# Side-chain replacements in a nanobody designed against ParE

The target is the plasmid stabilization system protein ParE from Sphingobacteriaceae.

Target sequence: MQYTLSFTPEAEDTYDSLSSQLVERWGERFVLKFEGRVSKALDTLSRTPFLYPVAIEETQIRKCIVHNNCSILYKVDGRIVTVICFWDNRQEPLFNI

Starting nanobody, numbered sequentially along the chain: EVQLVESGGGVVQPGGSLRLSCAASGFFFKYAIMSWVRQAPGKGPEWVSSISQASGTTMYADSVKGRFTISRDNSKNTLYLQMNSLRPEDTALYYCAKDLYPGGSGGRSSQGTLVTVSS

Modelled complex:
Amino acid sequence: MQYTLSFTPEAEDTYDSLSSQLVERWGERFVLKFEGRVSKALDTLSRTPFLYPVAIEETQIRKCIVHNNCSILYKVDGRIVTVICFWDNRQEPLFNI
Amino acid sequence: EVQLVESGGGVVQPGGSLRLSCAASGFFFKYAIMSWVRQAPGKGPEWVSSISQASGTTMYADSVKGRFTISRDNSKNTLYLQMNSLRPEDTALYYCAKDLYPGGSGGRSSQGTLVTVSS
């Protein structure tokens, strides 16, 4: 079973921001490994998007933890998985999304 | 399914240039780490270069730094390798790979494109 992934502008912006911060802090080798984890997570979302729990009941936004530094917030509507943002897990109160 | 189709290989003299292309489908290209790998006759695969989407981060094997440039066009789902100052030791079958870095899925489903550097 395959789903179509769609990315919001916020998802693109937050991914770019997080990756840039990680390159600056941890270097290029780490970021490539990190982005590989994200790529695998996106493949999983395209096949089994209900694997990860709902984090916000009102909007049915789900959260896939990719790394200590990153979660993917997304929702599913029919056969479309919308990636809303890439969340920096180190930011306090952010786990209440 | 992941599909990768390489092109641009050929025979070239030492010091010459070639530009390889890799047309990709079946995955979310713009978020994938893309890599070039080469395999010389009688040898194992050798990682050549990788490129990320988000940061424009590129990495190169020491043997090709300063001579090869990896790039991508996410609107065309296409990966490129510009090879300059080619040497006989660059002779190999070149192929692209998805998520080849440690922990990547790295599936190879392509034939590659042959580069021969000889006088």

All structures and outcomes described here are model predictions, and none has been measured experimentally.

## The nonpolar contacts and neighbouring loops

Trial 1 makes the replacement Y31→L in the starting design, where binder Y31 rests against target F7, Y15, L42 and F86. Carrying it, the nanobody is probably a weaker binder. The variant cannot be placed reliably on the target, but leucine may lack the broad ring surface that suits this largely aromatic patch. The starting sequence remains the working design.

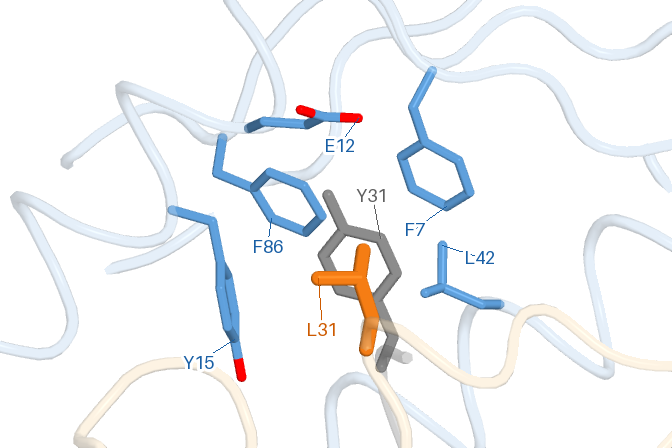
Y31→L beside target F7, Y15, L42 and F86, with the old side chain in gray, the new one in orange and target residues in blue. Each close-up shows one of several predicted models, with close polar atoms joined by dashes; the text follows the consensus of the predictions, so the two can differ.

Trial 2 tests F28→R, replacing a ring that touches target L5, a strand residue. The replacement is thought to leave the nanobody less able to bind, and is dropped. No dependable binding geometry emerges. A charged side chain is plausibly a poor partner for leucine.

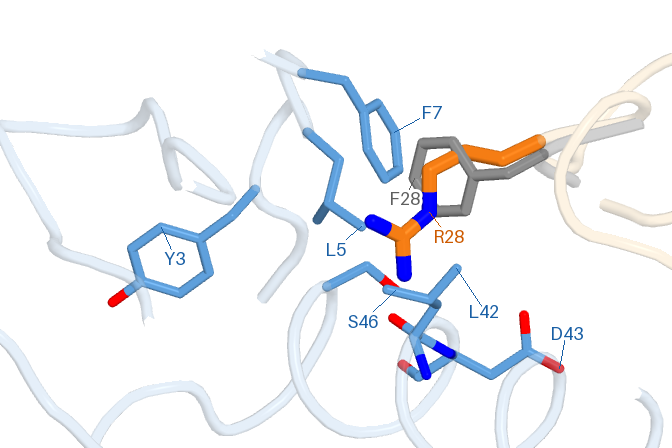
F28→R, superimposed on the earlier pose, near target L5, F7 and L42.

Trial 3 introduces G103→R at a binder position with no persistent target contact. Predicted affinity goes down, so glycine stays. The variant's placement is uncertain, and the contacts do not explain the loss.

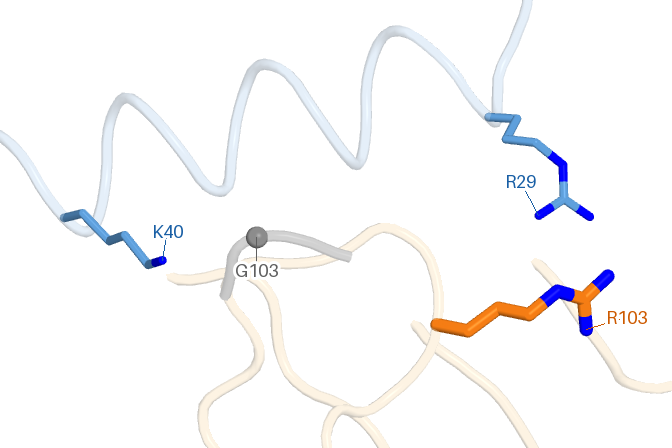
G103→R, superimposed on the earlier pose, with target R29 and K40.

Trial 4 combines A54→L and K98→Y. Binder A54 grazes target S19 and E35, while binder K98 forms a salt bridge with target D43. With both replacements, the nanobody probably binds more weakly than the working design, and neither is kept. The complex is not confidently modelled. Tyrosine cannot preserve the charge pair and leucine may crowd the target helices, but the effects are not separable.

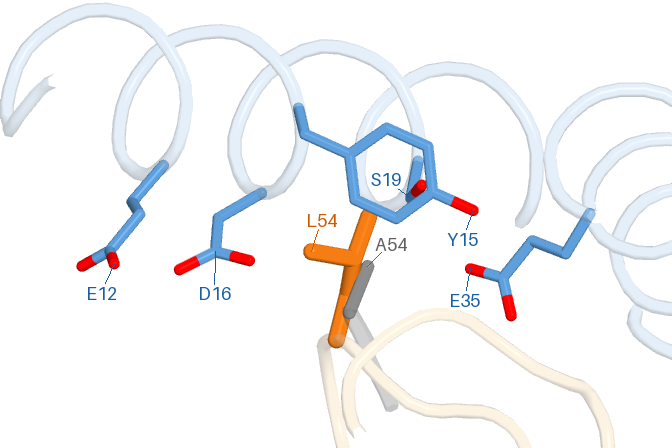
A54→L, overlaid on the earlier pose, near target Y15, S19 and E35.

Trial 5 makes I33→F, where the isoleucine lies against target L32. This variant is expected to be less able to bind and is set aside. Its contacts are uncertain, though a rigid ring may be too large for the space against the helix.

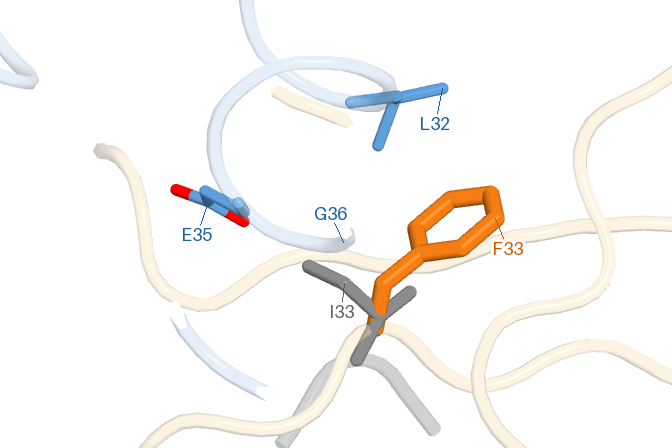
I33→F with target L32, E35 and G36.

Trial 6 tests Y31→F, removing the hydroxyl from the ring that meets target F7, Y15, L42 and F86. Predicted affinity rises, and F31 enters the working design. Phenylalanine touches the same residues. It likely preserves the aromatic packing while avoiding the cost of partly burying a polar group.

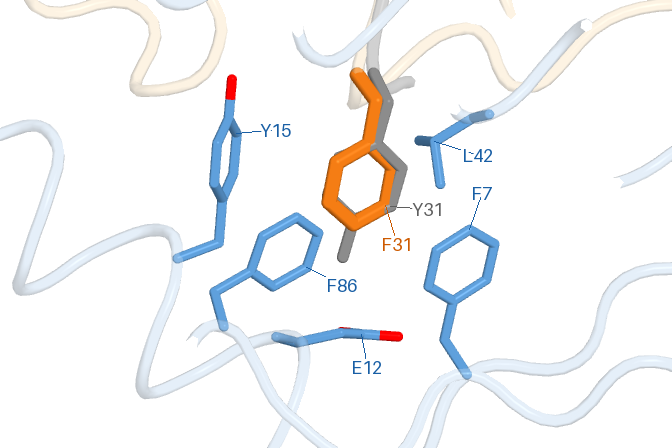
Y31→F among target F7, Y15, L42 and F86.

## Binder position 53 and the contacts with target L5 and L32

Trial 7 pairs F28→R with Q53→W. Binder F28 now touches target L5 and F7, whereas binder Q53 has no consistent partner. Carrying the pair, the nanobody is probably a far weaker binder, and both are discarded. No reliable pose is found. Arginine was already unfavorable alone in the starting design, so the loss cannot be assigned simply to tryptophan.

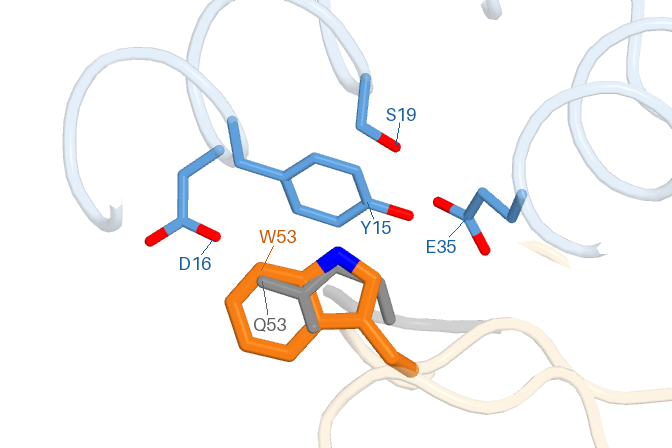
Q53→W near target Y15, D16, S19 and E35.

Trial 8 changes only that unengaged glutamine, through Q53→F. The replacement is thought to leave the nanobody much less able to bind, and is not retained. Although the variant's contacts are unresolved, the result suggests that a bulky aromatic group here disturbs the fit of the surrounding loop.

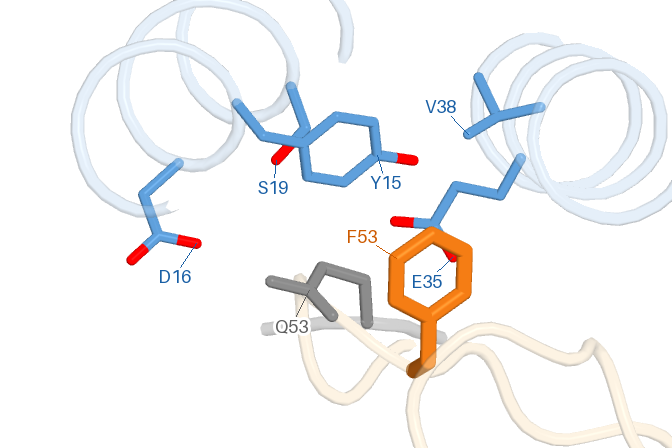
Q53→F near target Y15, S19, E35 and V38.

Trial 9 combines F28→M and I33→V. The phenylalanine contacts target L5 and F7, and the isoleucine now contacts target L32, E35 and G36. Predicted affinity goes up sharply, and both replacements join the working design.

Each new side chain keeps its predecessor's partners. Elsewhere, binder A54 gains a backbone hydrogen bond to target E35, binder T57 reaches target V31, and binder D99 meets target G36. Flexible methionine and smaller valine may let the nanobody settle closer to the helix, although neither can be credited individually.

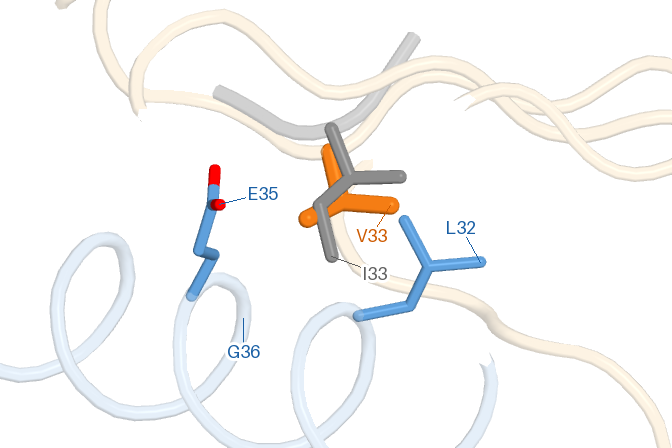
I33→V against target L32, E35 and G36.

## The polar contacts and their surroundings

Trial 10 makes S55→V. Binder S55 touches target S19 and V23 and hydrogen-bonds to target E35 through both backbone and side chain. With valine, the nanobody probably binds far more weakly, so serine stays.

V55 holds no stable target contact. Binder Q53 gains a backbone hydrogen bond to target E35, but binder V33 and D99 lose target G36, and binder T57 loses target L32. The serine hydroxyl likely anchors the loop to the carboxylate, which valine's side chain cannot do.

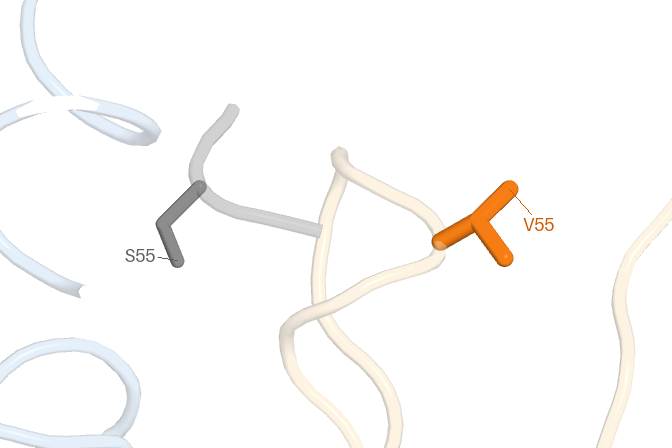
S55→V, with the earlier binder overlaid on the new pose and no target residue near enough to draw.

Trial 11 joins F31→M with D99→W. Binder F31 sits against target F7, Y15 and L42. Binder D99 touches target G36 and K40, hydrogen-bonds to target S39, and lies near the like charge of target D43. The variant is thought to be far less able to bind and is rejected. It has no trustworthy pose. Losing the ring at 31 or the compact hydrogen-bond acceptor at 99 could outweigh any relief of charge repulsion.

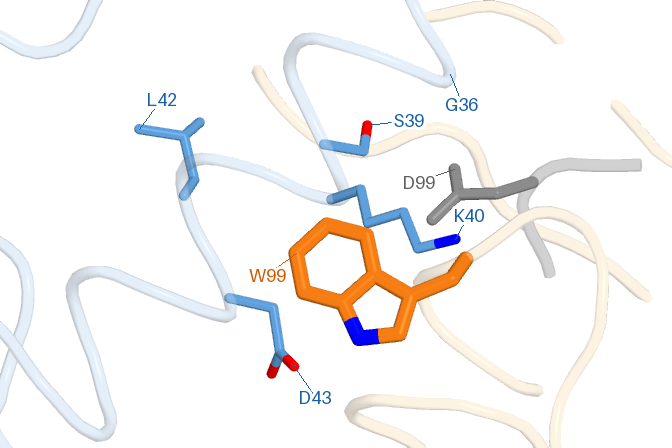
D99→W beside target G36, S39, K40 and D43.

Trial 12 introduces Q53→D, where the glutamine now brushes target E35. Predicted affinity increases, and D53 is carried forward.

The aspartate itself makes no lasting target contact. Binder K98 gains a hydrogen bond to target S39, while the salt bridge from binder K30 to target E12 and the backbone bond from binder A54 to target E35 disappear. These exchanges do not clearly explain the gain, though a short polar residue may suit this loop better than a bulky one.

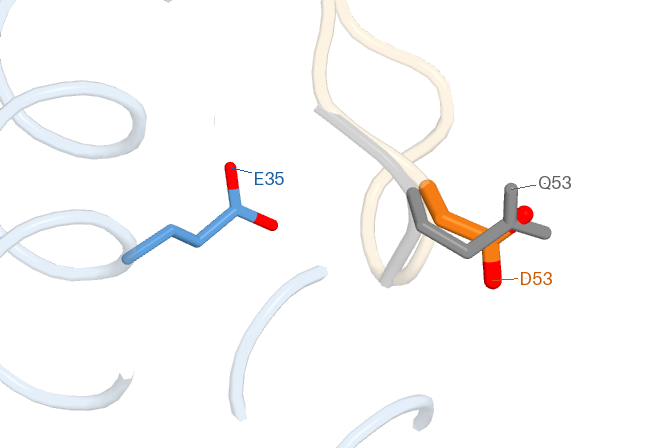
Q53→D with target E35.

Trial 13 combines S55→N and Y101→E. The serine touches target S19 and bonds to target E35, and the tyrosine lies along target R29 and K33. Carrying both replacements, the nanobody is probably a much weaker binder, and the working design is unchanged.

Binder N55 instead touches and hydrogen-bonds to target S20. Binder E101 contacts target K33 and forms a salt bridge with it, but does not reach target R29. Binder T57 also loses target V31, and binder K98 its bond to target S39. The new polar pairings apparently fail to offset these losses, though either replacement could be responsible.

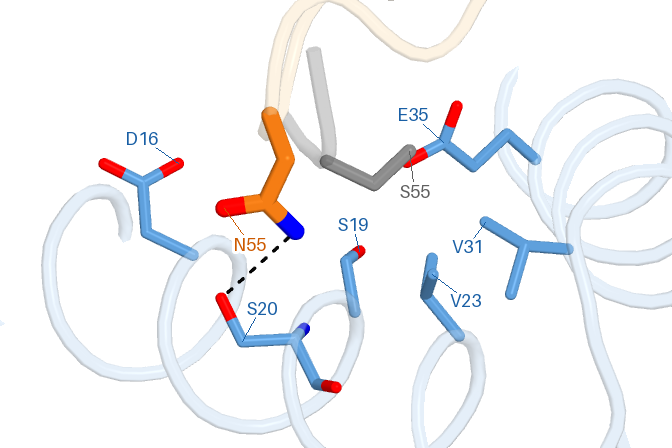
S55→N near target S19, S20, V31 and E35.

Trial 14 tests G106→P at a binder position without a regular target partner. The variant is thought to be about as able to bind as the working design, which keeps its glycine. Proline likewise makes no sustained contact, consistent with a position outside the interface.

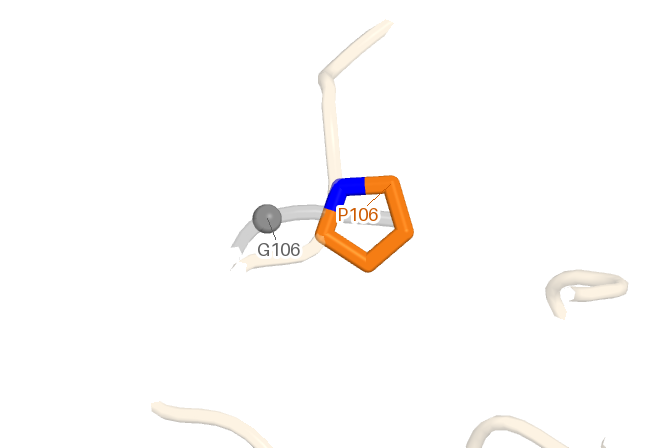
G106→P, with no target residue close enough to show.

Trial 15 pairs F31→Y with S55→G, altering the ring against target F7, Y15 and L42 and the serine at target S19 and E35. Predicted affinity falls steeply, and neither is adopted. The variant cannot be positioned with confidence. It restores a hydroxyl that was unfavorable at 31 and removes one that appears useful at 55, so both changes may contribute.

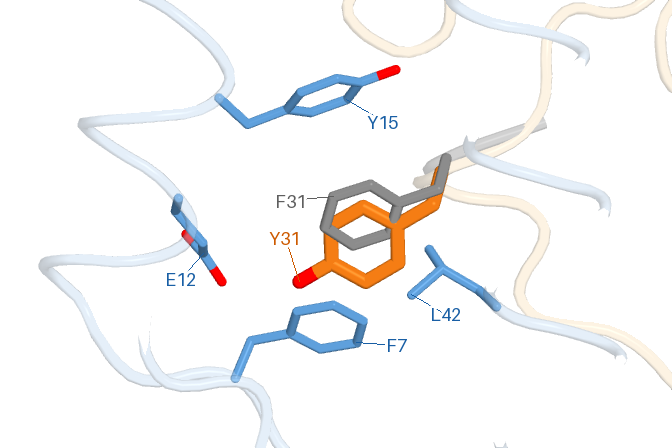
F31→Y, superimposed on the earlier pose, with target F7, Y15 and L42.

Trial 16 makes S55→M, again replacing the serine that meets target S19 and E35. With methionine, the nanobody is probably a far weaker binder, and serine is retained. M55 finds no steady partner, binder A54 loses target Y15, and binder T57 loses target V31 and L32. As with valine, removing the hydroxyl seems to unseat neighbouring residues too.

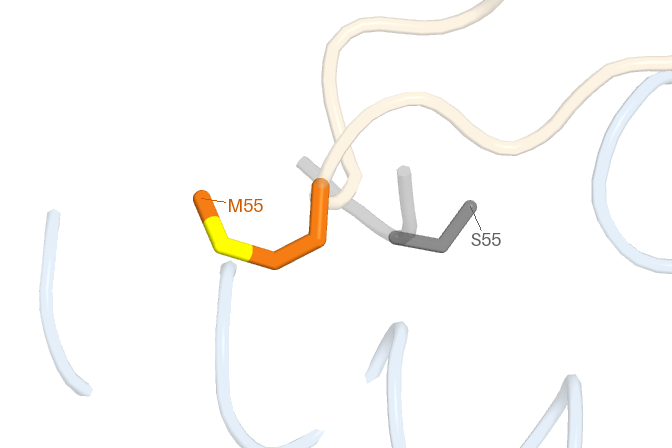
S55→M, with the earlier binder overlaid on the new pose and no target residue within drawing range.

## The interface as a whole

The best design carries F28→M, Y31→F, I33→V and Q53→D. It is predicted to bind far better than the starting nanobody, and its interface is confidently modelled.

Final sequence: EVQLVESGGGVVQPGGSLRLSCAASGFMFKFAVMSWVRQAPGKGPEWVSSISDASGTTMYADSVKGRFTISRDNSKNTLYLQMNSLRPEDTALYYCAKDLYPGGSGGRSSQGTLVTVSS

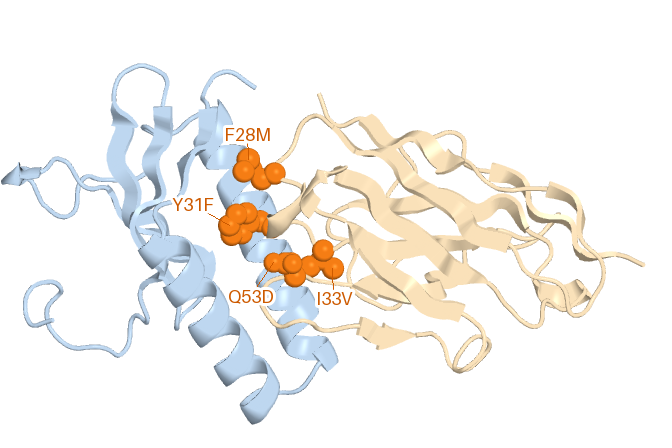
The final complex, with the target in pale blue, the binder in pale orange and side chains that differ from the start as orange spheres.

The predictions favor nonpolar binder side chains sized to their sites. These are phenylalanine at 31 against target F7, Y15 and L42 and, as a jointly tested pair, methionine at 28 against target L5 and F7 with valine at 33 against target L32 and E35. Binder T57, M59, Y101 and P102 extend the packing along the target helix from E28 to K33.

Among polar contacts, they favor serine at 55, which joins binder S52 in hydrogen-bonding to target E35, with aspartate nearby at binder position 53. Binder K98 and D99 both bond to target S39, and the lysine also pairs with target D43. Both appear worth keeping, although neither was replaced alone.

The predictions disfavor aromatic bulk at binder positions 33 and 53, arginine at 28 or 103, loss of the ring at 31, and exchange of the serine at 55 for a nonpolar side chain.